User: The target is a PIN domain nuclease from a Thermoprotei archaeon, possibly one domain of the protein: MERKAKLVVDTSVAVKWFATEKYSEKALKIRDAYFRRELKLIAPDLIYYEIANALRFHRKLKFSKNDIVNAVNSIKLLHITCSPNRLDWLKASELSLDFNINIYDAIYIAFAVNRECRLVTSDEKLYNKLEKFQDNVIVLLKDYNI

The starting binder is an antibody Fv: VH: DVQLQESGPSLVKPSQTLSLTCSVTGDSIDFGWWSWIRKFPGNRLEYMGYVSYDGDKYYNPSLKSRISITRDTSKNQYYLDLNSVTTEDTATYYCANGMLLYWGQGTLVTVSA VL: DIVLTQSPATLSVTPGNSVSLSCRASQSVFFFLHWYQQKSHESPRLLIKFASELESGIPSRFSGSGSGTDFTLSINSVETEDFGMYFCQQESDFQFTFGGGTKLEIK

Predicted structure:
Amino acid sequence: MERKAKLVVDTSVAVKWFATEKYSEKALKIRDAYFRRELKLIAPDLIYYEIANALRFHRKLKFSKNDIVNAVNSIKLLHITCSPNRLDWLKASELSLDFNINIYDAIYIAFAVNRECRLVTSDEKLYNKLEKFQDNVIVLLKDYNI
Amino acid sequence: DVQLQESGPSLVKPSQTLSLTCSVTGDSIDFGWWSWIRKFPGNRLEYMGYVSYDGDKYYNPSLKSRISITRDTSKNQYYLDLNSVTTEDTATYYCANGMLLYWGQGTLVTVSA
Amino acid sequence: DIVLTQSPATLSVTPGNSVSLSCRASQSVFFFLHWYQQKSHESPRLLIKFASELESGIPSRFSGSGSGTDFTLSINSVETEDFGMYFCQQESDFQFTFGGGTKLEIK
Repeated sequence: MERKAKLVVDTSVAVKWFATEKYSEKALKIRDAYFRRELKLIAPDLIYYEIANALRFHRKLKFSKNDIVNAVNSIKLLHITCSPNRLDWLKASELSLDFNINIYDAIYIAFAVNRECRLVTSDEKLYNKLEKFQDNVIVLLKDYNI
Repeated sequence: DVQLQESGPSLVKPSQTLSLTCSVTGDSIDFGWWSWIRKFPGNRLEYMGYVSYDGDKYYNPSLKSRISITRDTSKNQYYLDLNSVTTEDTATYYCANGMLLYWGQGTLVTVSA
Repeated sequence: DIVLTQSPATLSVTPGNSVSLSCRASQSVFFFLHWYQQKSHESPRLLIKFASELESGIPSRFSGSGSGTDFTLSINSVETEDFGMYFCQQESDFQFTFGGGTKLEIK
């Protein structure tokens, strides 16, 4: 039987694959589990732009142009991204209006909702805004166990 | 269980093309990326390059003019072609997955007249 | 191009003693450094991933440390099965580079 565990990852988690930050070891265990086929990872293609920007403006580390390009290519090679479909945009717009969050955050949650899985995030402020939304849709990286 | 297995000739003459096949079981080569590595006499390892699920390729610059890595998704195999070999290309050749987690057992290729 | 320099080239040790192997990168690879063991006639085996994370099934006498440019593999109380080659490998740009290796041999 194929493994059924699926997760949406956002940039707050994926940046920890390329930069040493709090909970990087947990983020790397998720990446490692994906490589071992123990779980499936999913992300909107927005993540390419966000990872490049997160590394470009990283507060502690200075990434070269090659580092940024490698990170974007690394995510492409994982084969985890897809473009949002009409239902993703509909759900993201609904979430954005209902919870007063920007579309960039909402699209990740929409991906999780529409694919019946959880979003793992390191963004505690986002998590707190959506705490009352569907039990167990969003999980903090610090609380996630593989 | 992911398993990789190299196959091809063990002896190649100088100036010929070295051609190897990696057969993959337990995973699809339409996922991730797939590598070739070689170990020279004297235990030096050299990363040769990869082919990815979407056909993207990376070649070590020292080999770029001579190397080609291709794939056949219908057979779940990927291939190494190294042109114009010399005795300096004598090595044990390994295939491995993209994160170098799963390796084939290796195949020794000797280049000699 | 990122160069990994391993030292020493050869390390002789009596079983039961502890050793440390060094890997130095010519520029920062952050924590994207991995350690492999290769015994005669075997394929490389991953020991430590991401500088310090022990791979599943690897004995706890192996440990890794470091970040940026300076990395260390430690073997506490070397056993006879540990003799062989040890390689560091970096992946910071997906253009993987191996160090020249350290041979661990019986004293």

Where does it sit?

Reply: On a mostly helical surface. VH Phe31, Trp33, Tyr50 and Met99 together cover the target's Tyr34, Phe35, Leu77 and Leu78, while VL Phe32 lies against its Trp17 and Phe18. Salt bridges join VH Asp27 to target Arg37, and VL Lys49, Glu55 and Glu91 to target Asp32, Arg36 and Arg31, respectively. Numbering is sequential along each chain. All structures and outcomes here are predictions, with no binding measurements behind them.

User: Each variant is compared with the best design so far, the reference. What does VH Y50K + VL F50L do?

Reply: Predicted affinity falls, so the starting design stays the reference. There, VH Tyr50 in CDR-H2 rests on target Leu77, and VL Phe50 in CDR-L2 grazes target Leu28 and Arg31. The variant cannot be placed reliably, so its contacts are unknown. Putting a charge beside a leucine may be costly, but the swaps cannot be judged separately.

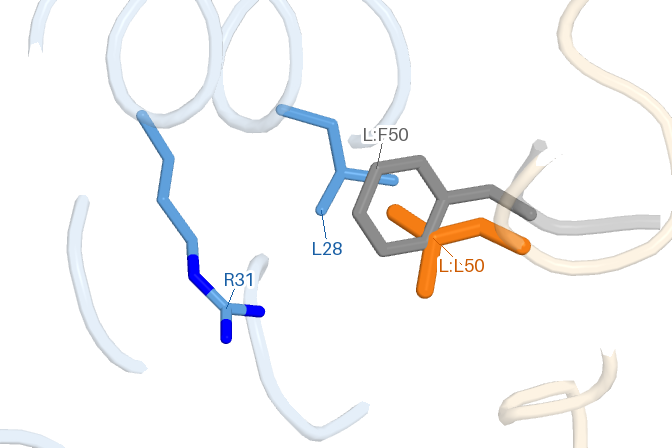
VL F50L near target Leu28 and Arg31, with the variant laid onto the earlier pose, the old side chain gray, the new one orange and target residues blue. Throughout, dashed lines are the polar contacts of just the one model drawn; the text goes by what most predictions agree on, which may be fewer bonds.

User: How about VH F31I + VL K49R + VL F94I?

Reply: This is computed to be unfavorable and is dropped. In the reference, VH Phe31 lies against target Tyr34 and Arg37, VL Lys49 pairs with target Asp32, and VL Phe94 just reaches target Leu77. No dependable pose emerges for the variant. The swaps preserve charge and hydrophobic character, which suggests that shape matters at one or more of these positions.

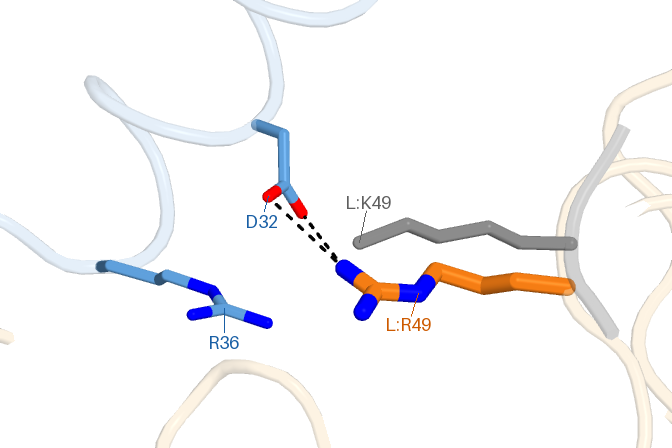
VL K49R with target Asp32 and Arg36.

User: What happens with VL F31R?

Reply: It brings a predicted gain and becomes the reference. The CDR-L1 phenylalanine sits against target Thr20 and Leu28, whereas arginine only brushes these and Ser24. Elsewhere, VL Phe94 settles onto target Phe35, Leu77 and Leu78, while VH Trp33 and Tyr50 lose their hold on that Leu77. A flexible, charged side chain may suit this partly polar spot, though its own faint contacts do not explain the gain.

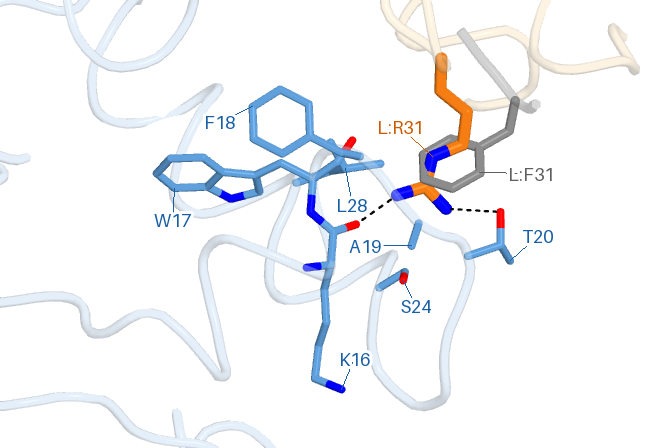
VL F31R among target Lys16, Trp17, Phe18, Ala19, Thr20, Ser24 and Leu28.

User: And VL S92R?

Reply: Predicted affinity is essentially unchanged, and the swap is not kept. Ser92, in CDR-L3, lightly touches target Asn70 and Ser74. Arginine forms a salt bridge with target Asp67, and the pose shifts. VH gains contacts with target Leu77 and His79, but VL Phe30 comes away from target Phe18, Asp67 and Asn70. The new interactions and the lost packing plausibly cancel.

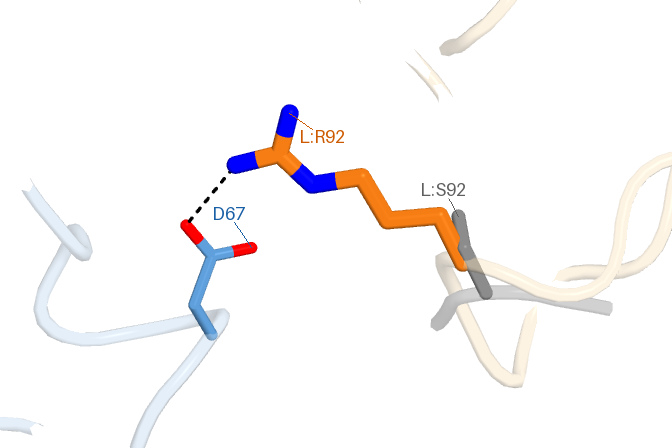
VL S92R beside target Asp67, with the old binder laid onto the new pose.

User: What about VL S92V at the same position?

Reply: Predicted affinity rises, and valine is carried forward. It only grazes target Ser74, so the new contacts lie elsewhere: VL Gln27 hydrogen-bonds to target Asn70, VL Arg31 leans on target Leu28, and VH Trp34 meets target Arg37. A compact, branched side chain may steady the loop in a way that serine and arginine do not.

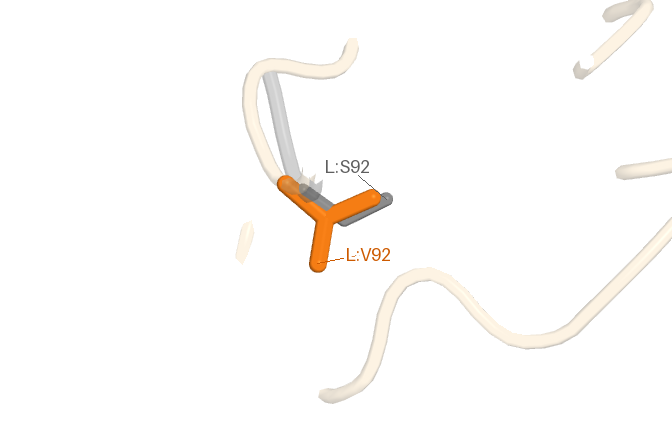
VL S92V, with no target residue close enough to be drawn.

User: How does VH F31L + VH L101D + VL F50P fare?

Reply: It is a large predicted loss, and the reference stands. Before the swaps, VH Phe31 contacts target Tyr34 and Arg37, VH Leu101 lies along target Arg36, and VL Phe50 covers target Leu28 and Asp32. Afterwards there is no trustworthy pose. Aspartate could in principle pair with the arginine, but it gives up nonpolar surface, both rings disappear, and proline may distort CDR-L2. Any of these could contribute.

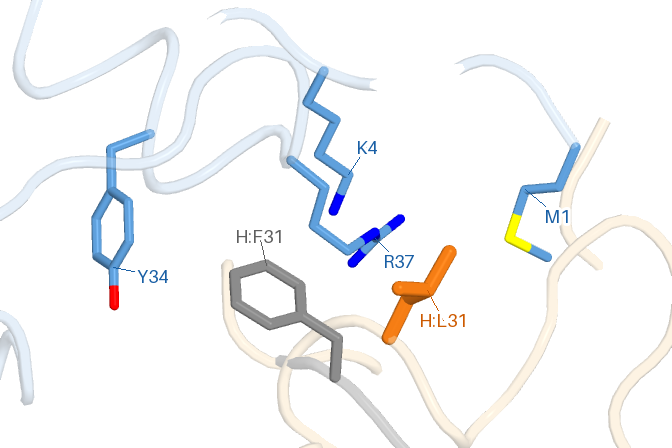
VH F31L with target Met1, Lys4, Tyr34 and Arg37.

User: What does VH F31W + VH M99A give?

Reply: A large predicted gain, and both swaps enter the reference. Tryptophan in CDR-H1 keeps the packing against target Tyr34 and Arg37 and the backbone hydrogen bond to Arg37, and it extends to target Lys4, Leu39 and Lys40. Its broad ring suits the long aliphatic stems of lysine and arginine.

In CDR-H3, alanine still touches target Phe35, as methionine does. VH Leu101 now reaches that residue too, VH Asn97 hydrogen-bonds to its backbone, and VH Asp56 hydrogen-bonds to target His79. The smaller side chain may let the loop sit closer, but neither swap can be credited alone.

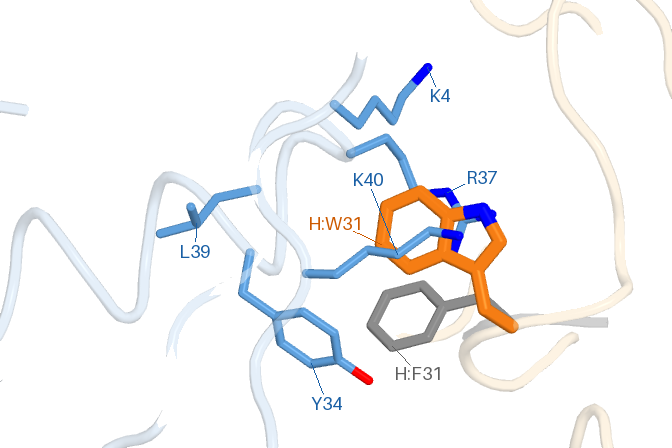
VH F31W with target Lys4, Tyr34, Arg37, Leu39 and Lys40, the old binder laid onto the new pose.

User: And VH Y50H?

Reply: That variant is inferior by the score and is set aside. In the current reference, VH Tyr50 lies against target Leu77 and His79 and hydrogen-bonds to the latter. Histidine scarcely reaches either, and the bond from VH Asp56 to target His79 also goes. The shorter side chain seems unable to span the gap.

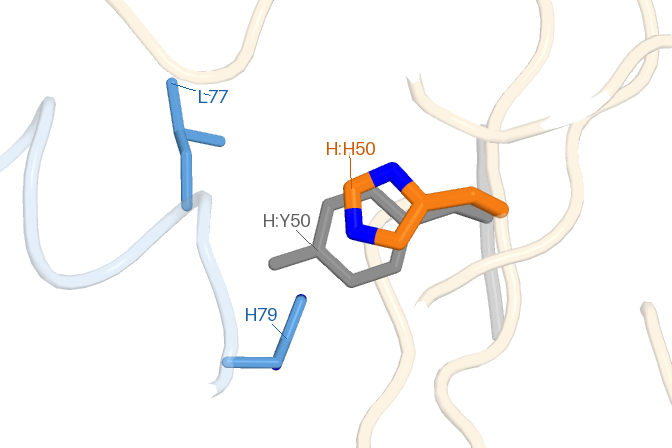
VH Y50H with target Leu77 and His79.

User: What about VH S52Q, in the same loop?

Reply: Predicted affinity falls sharply, so serine stays. Serine rests against target His79, and glutamine keeps that contact while adding a hydrogen bond. However, VH Asp56 loses its own bond to that histidine, VH Tyr50 leaves target Leu77, and VH Trp31 leaves target Leu39. The longer side chain probably crowds its neighbors, costing more than its hydrogen bond returns.

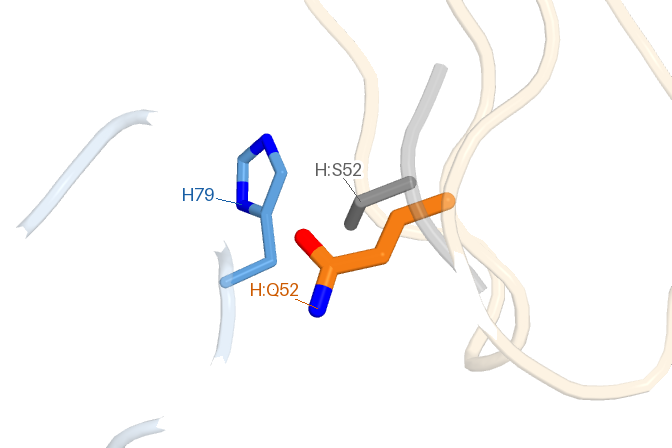
VH S52Q beside target His79.

User: How does VH Y53W compare?

Reply: It is about level by the score and is not adopted. This CDR-H2 tyrosine only skims target His79. Tryptophan hydrogen-bonds to that residue's backbone, while the bond from VH Asp56 disappears. It looks like an even trade.

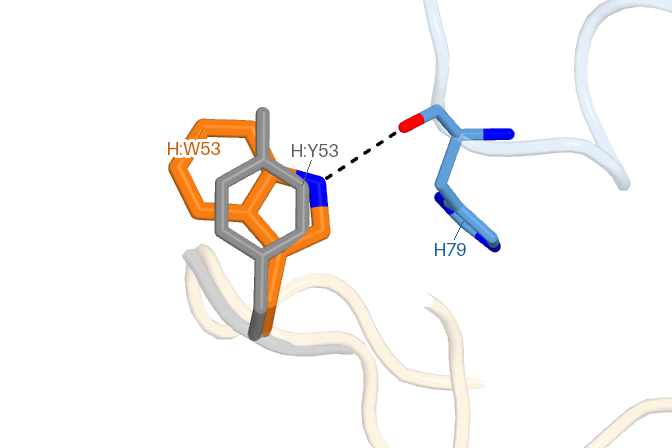
VH Y53W beside target His79.

User: What happens with VH D27G + VH Y53L + VL F30Y?

Reply: The combination is computed to be strongly unfavorable and is discarded. Glycine removes the salt bridge and packing between VH Asp27 and target Arg37. VH Leu53 loses even the tyrosine's faint touch on target His79. VL Phe30 nestles among target Phe18, Phe63, Asp67, Asn70 and Ala71, whereas tyrosine keeps only Asp67, perhaps because its hydroxyl fits poorly in that partly hydrophobic patch. The lost bridge and lost packing are both plausible causes, in unknown proportions.

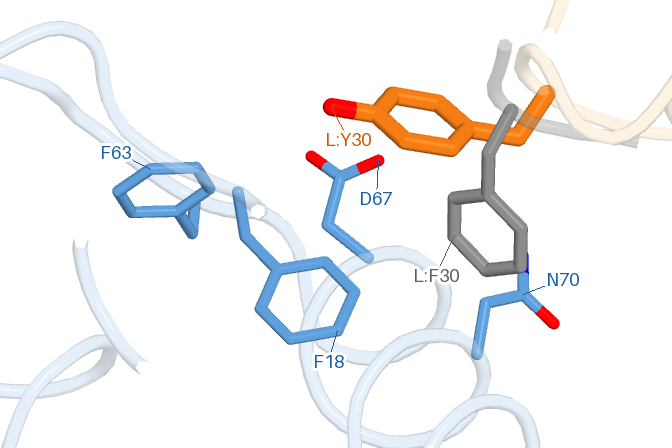
VL F30Y with target Phe18, Phe63, Asp67 and Asn70, the old binder laid onto the new pose.

User: And VL E91T?

Reply: It is computed to be roughly neutral, so the reference is unchanged. Glu91 in CDR-L3 forms a salt bridge with target Arg31 and lies against target Phe35. Threonine makes only glancing contact with these and with target Ser74 and Leu77, while VL Phe50 gains packing on target Leu28. Either the bridge contributes little, or the new packing offsets its loss.

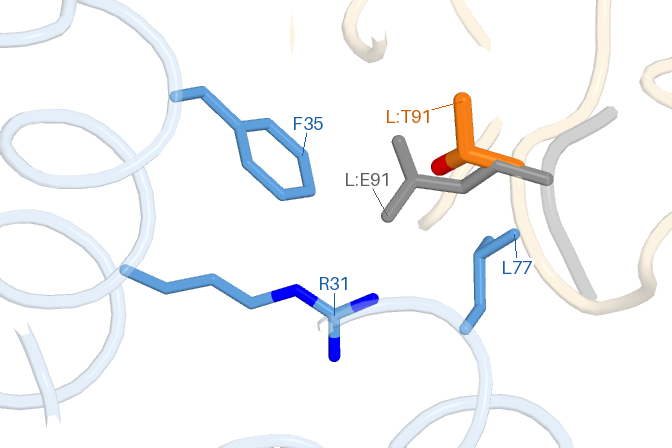
VL E91T with target Arg31, Phe35 and Leu77.

User: What about that swap within VH L101V + VL E55D + VL E91T?

Reply: This variant is superior by the score and becomes the reference. VH Val101 keeps leucine's contacts with target Phe35 and Arg36, and VL Asp55 in CDR-L2 keeps the salt bridge to that arginine. VL Thr91 again gives up its bridge. Meanwhile VL Phe50 gains contact with target Leu28 and Arg31, and VL Arg31 pairs with target Glu25, although VH Tyr50 slips off target Leu77.

Each new side chain is shorter, which may allow a closer fit. Since VL E91T alone is neutral, the gain appears to need at least one of the other swaps.

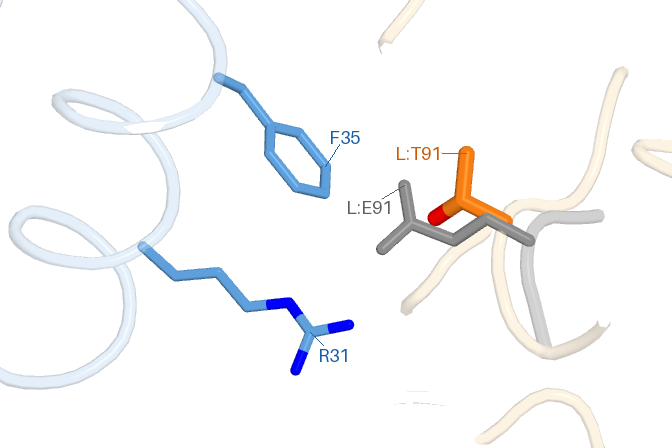
VL E91T with target Arg31 and Phe35.

User: What does VL E53Q do?

Reply: Predicted affinity holds about steady, and glutamate is retained. This CDR-L2 residue sits near target Glu25, a like charge. Glutamine removes that repulsion and lightly touches target Glu25, Leu28, Lys29 and Asp32. Nearby, VL Lys49 meets target Phe35 and escapes the like charge of target Arg36, but loses its salt bridge to target Asp32. These effects may balance.

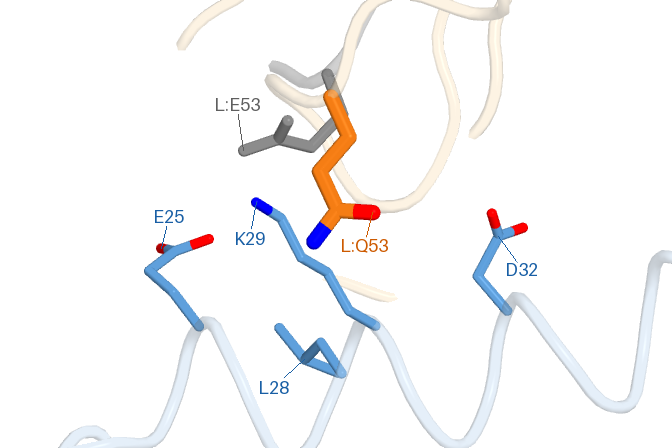
VL E53Q with target Glu25, Leu28, Lys29 and Asp32.

User: How about VH D27Y + VH Y50R + VL F50K?

Reply: The predicted loss is large, and none of the swaps is kept. In the reference, VH Asp27 pairs with target Arg37, VH Tyr50 hydrogen-bonds to target His79, and VL Phe50 spreads over target Leu28, Arg31, Asp32 and Phe35. The variant's placement is too uncertain to read contacts from. Removing an acid and adding positive charges probably suits this arginine-rich surface poorly, and lost ring packing may add to the cost.

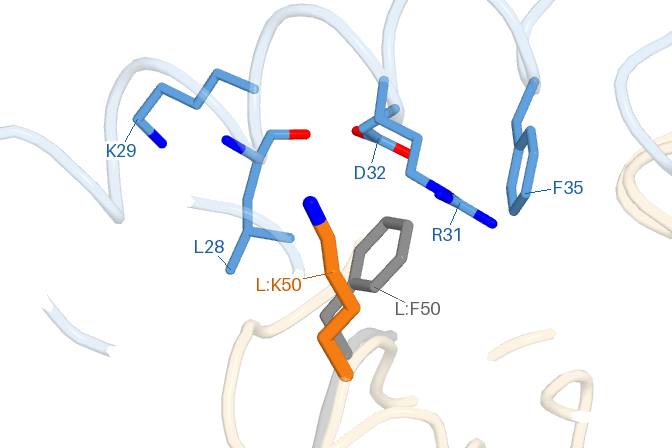
VL F50K with target Leu28, Lys29, Arg31, Asp32 and Phe35, the variant laid onto the earlier pose.

User: Which design comes out best overall?

Reply: The one carrying VH F31W + M99A + L101V and VL F31R + E55D + E91T + S92V. Its predicted affinity is far above that of the start, and its interface is modelled with confidence.

Its sequence is: VH: DVQLQESGPSLVKPSQTLSLTCSVTGDSIDWGWWSWIRKFPGNRLEYMGYVSYDGDKYYNPSLKSRISITRDTSKNQYYLDLNSVTTEDTATYYCANGALVYWGQGTLVTVSA VL: DIVLTQSPATLSVTPGNSVSLSCRASQSVFRFLHWYQQKSHESPRLLIKFASELDSGIPSRFSGSGSGTDFTLSINSVETEDFGMYFCQQTVDFQFTFGGGTKLEIK

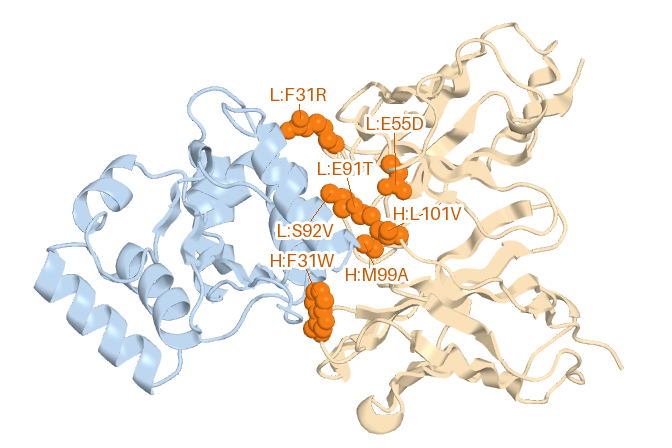
The whole final complex, with the target pale blue, the binder pale orange and side chains that differ from the start as orange spheres.

User: So what does this target want from a binder?

Reply: The predictions favor aromatic packing across the site: VH Trp31 on target Tyr34 and Arg37, VH Trp33 on target Phe35, Leu77 and Leu78, VL Phe30 and Phe32 around target Phe18, and VL Phe50 between target Leu28 and Phe35. Target His79 is best met by VH Tyr50, a small VH Ser52 and a hydrogen bond from VH Asp56.

They also favor complementary charges, with acids at VH 27 and VL 55 facing target Arg37 and Arg36, and VL Arg31 facing target Glu25. Valine suits VL 92, and compact residues fit VH 99, VH 101 and VL 91, though their benefit appears only in combinations.

The predictions argue against shortening VH Tyr50 to histidine or lengthening VH Ser52 to glutamine. With less certainty, because the swaps come in groups, they discourage losing the rings at VH 31 and VL 50, removing VH Asp27, adding a hydroxyl to VL Phe30, or placing a positive charge at position 50 of either chain. A new salt bridge or hydrogen bond brings no predicted gain on its own when it displaces the contacts around it.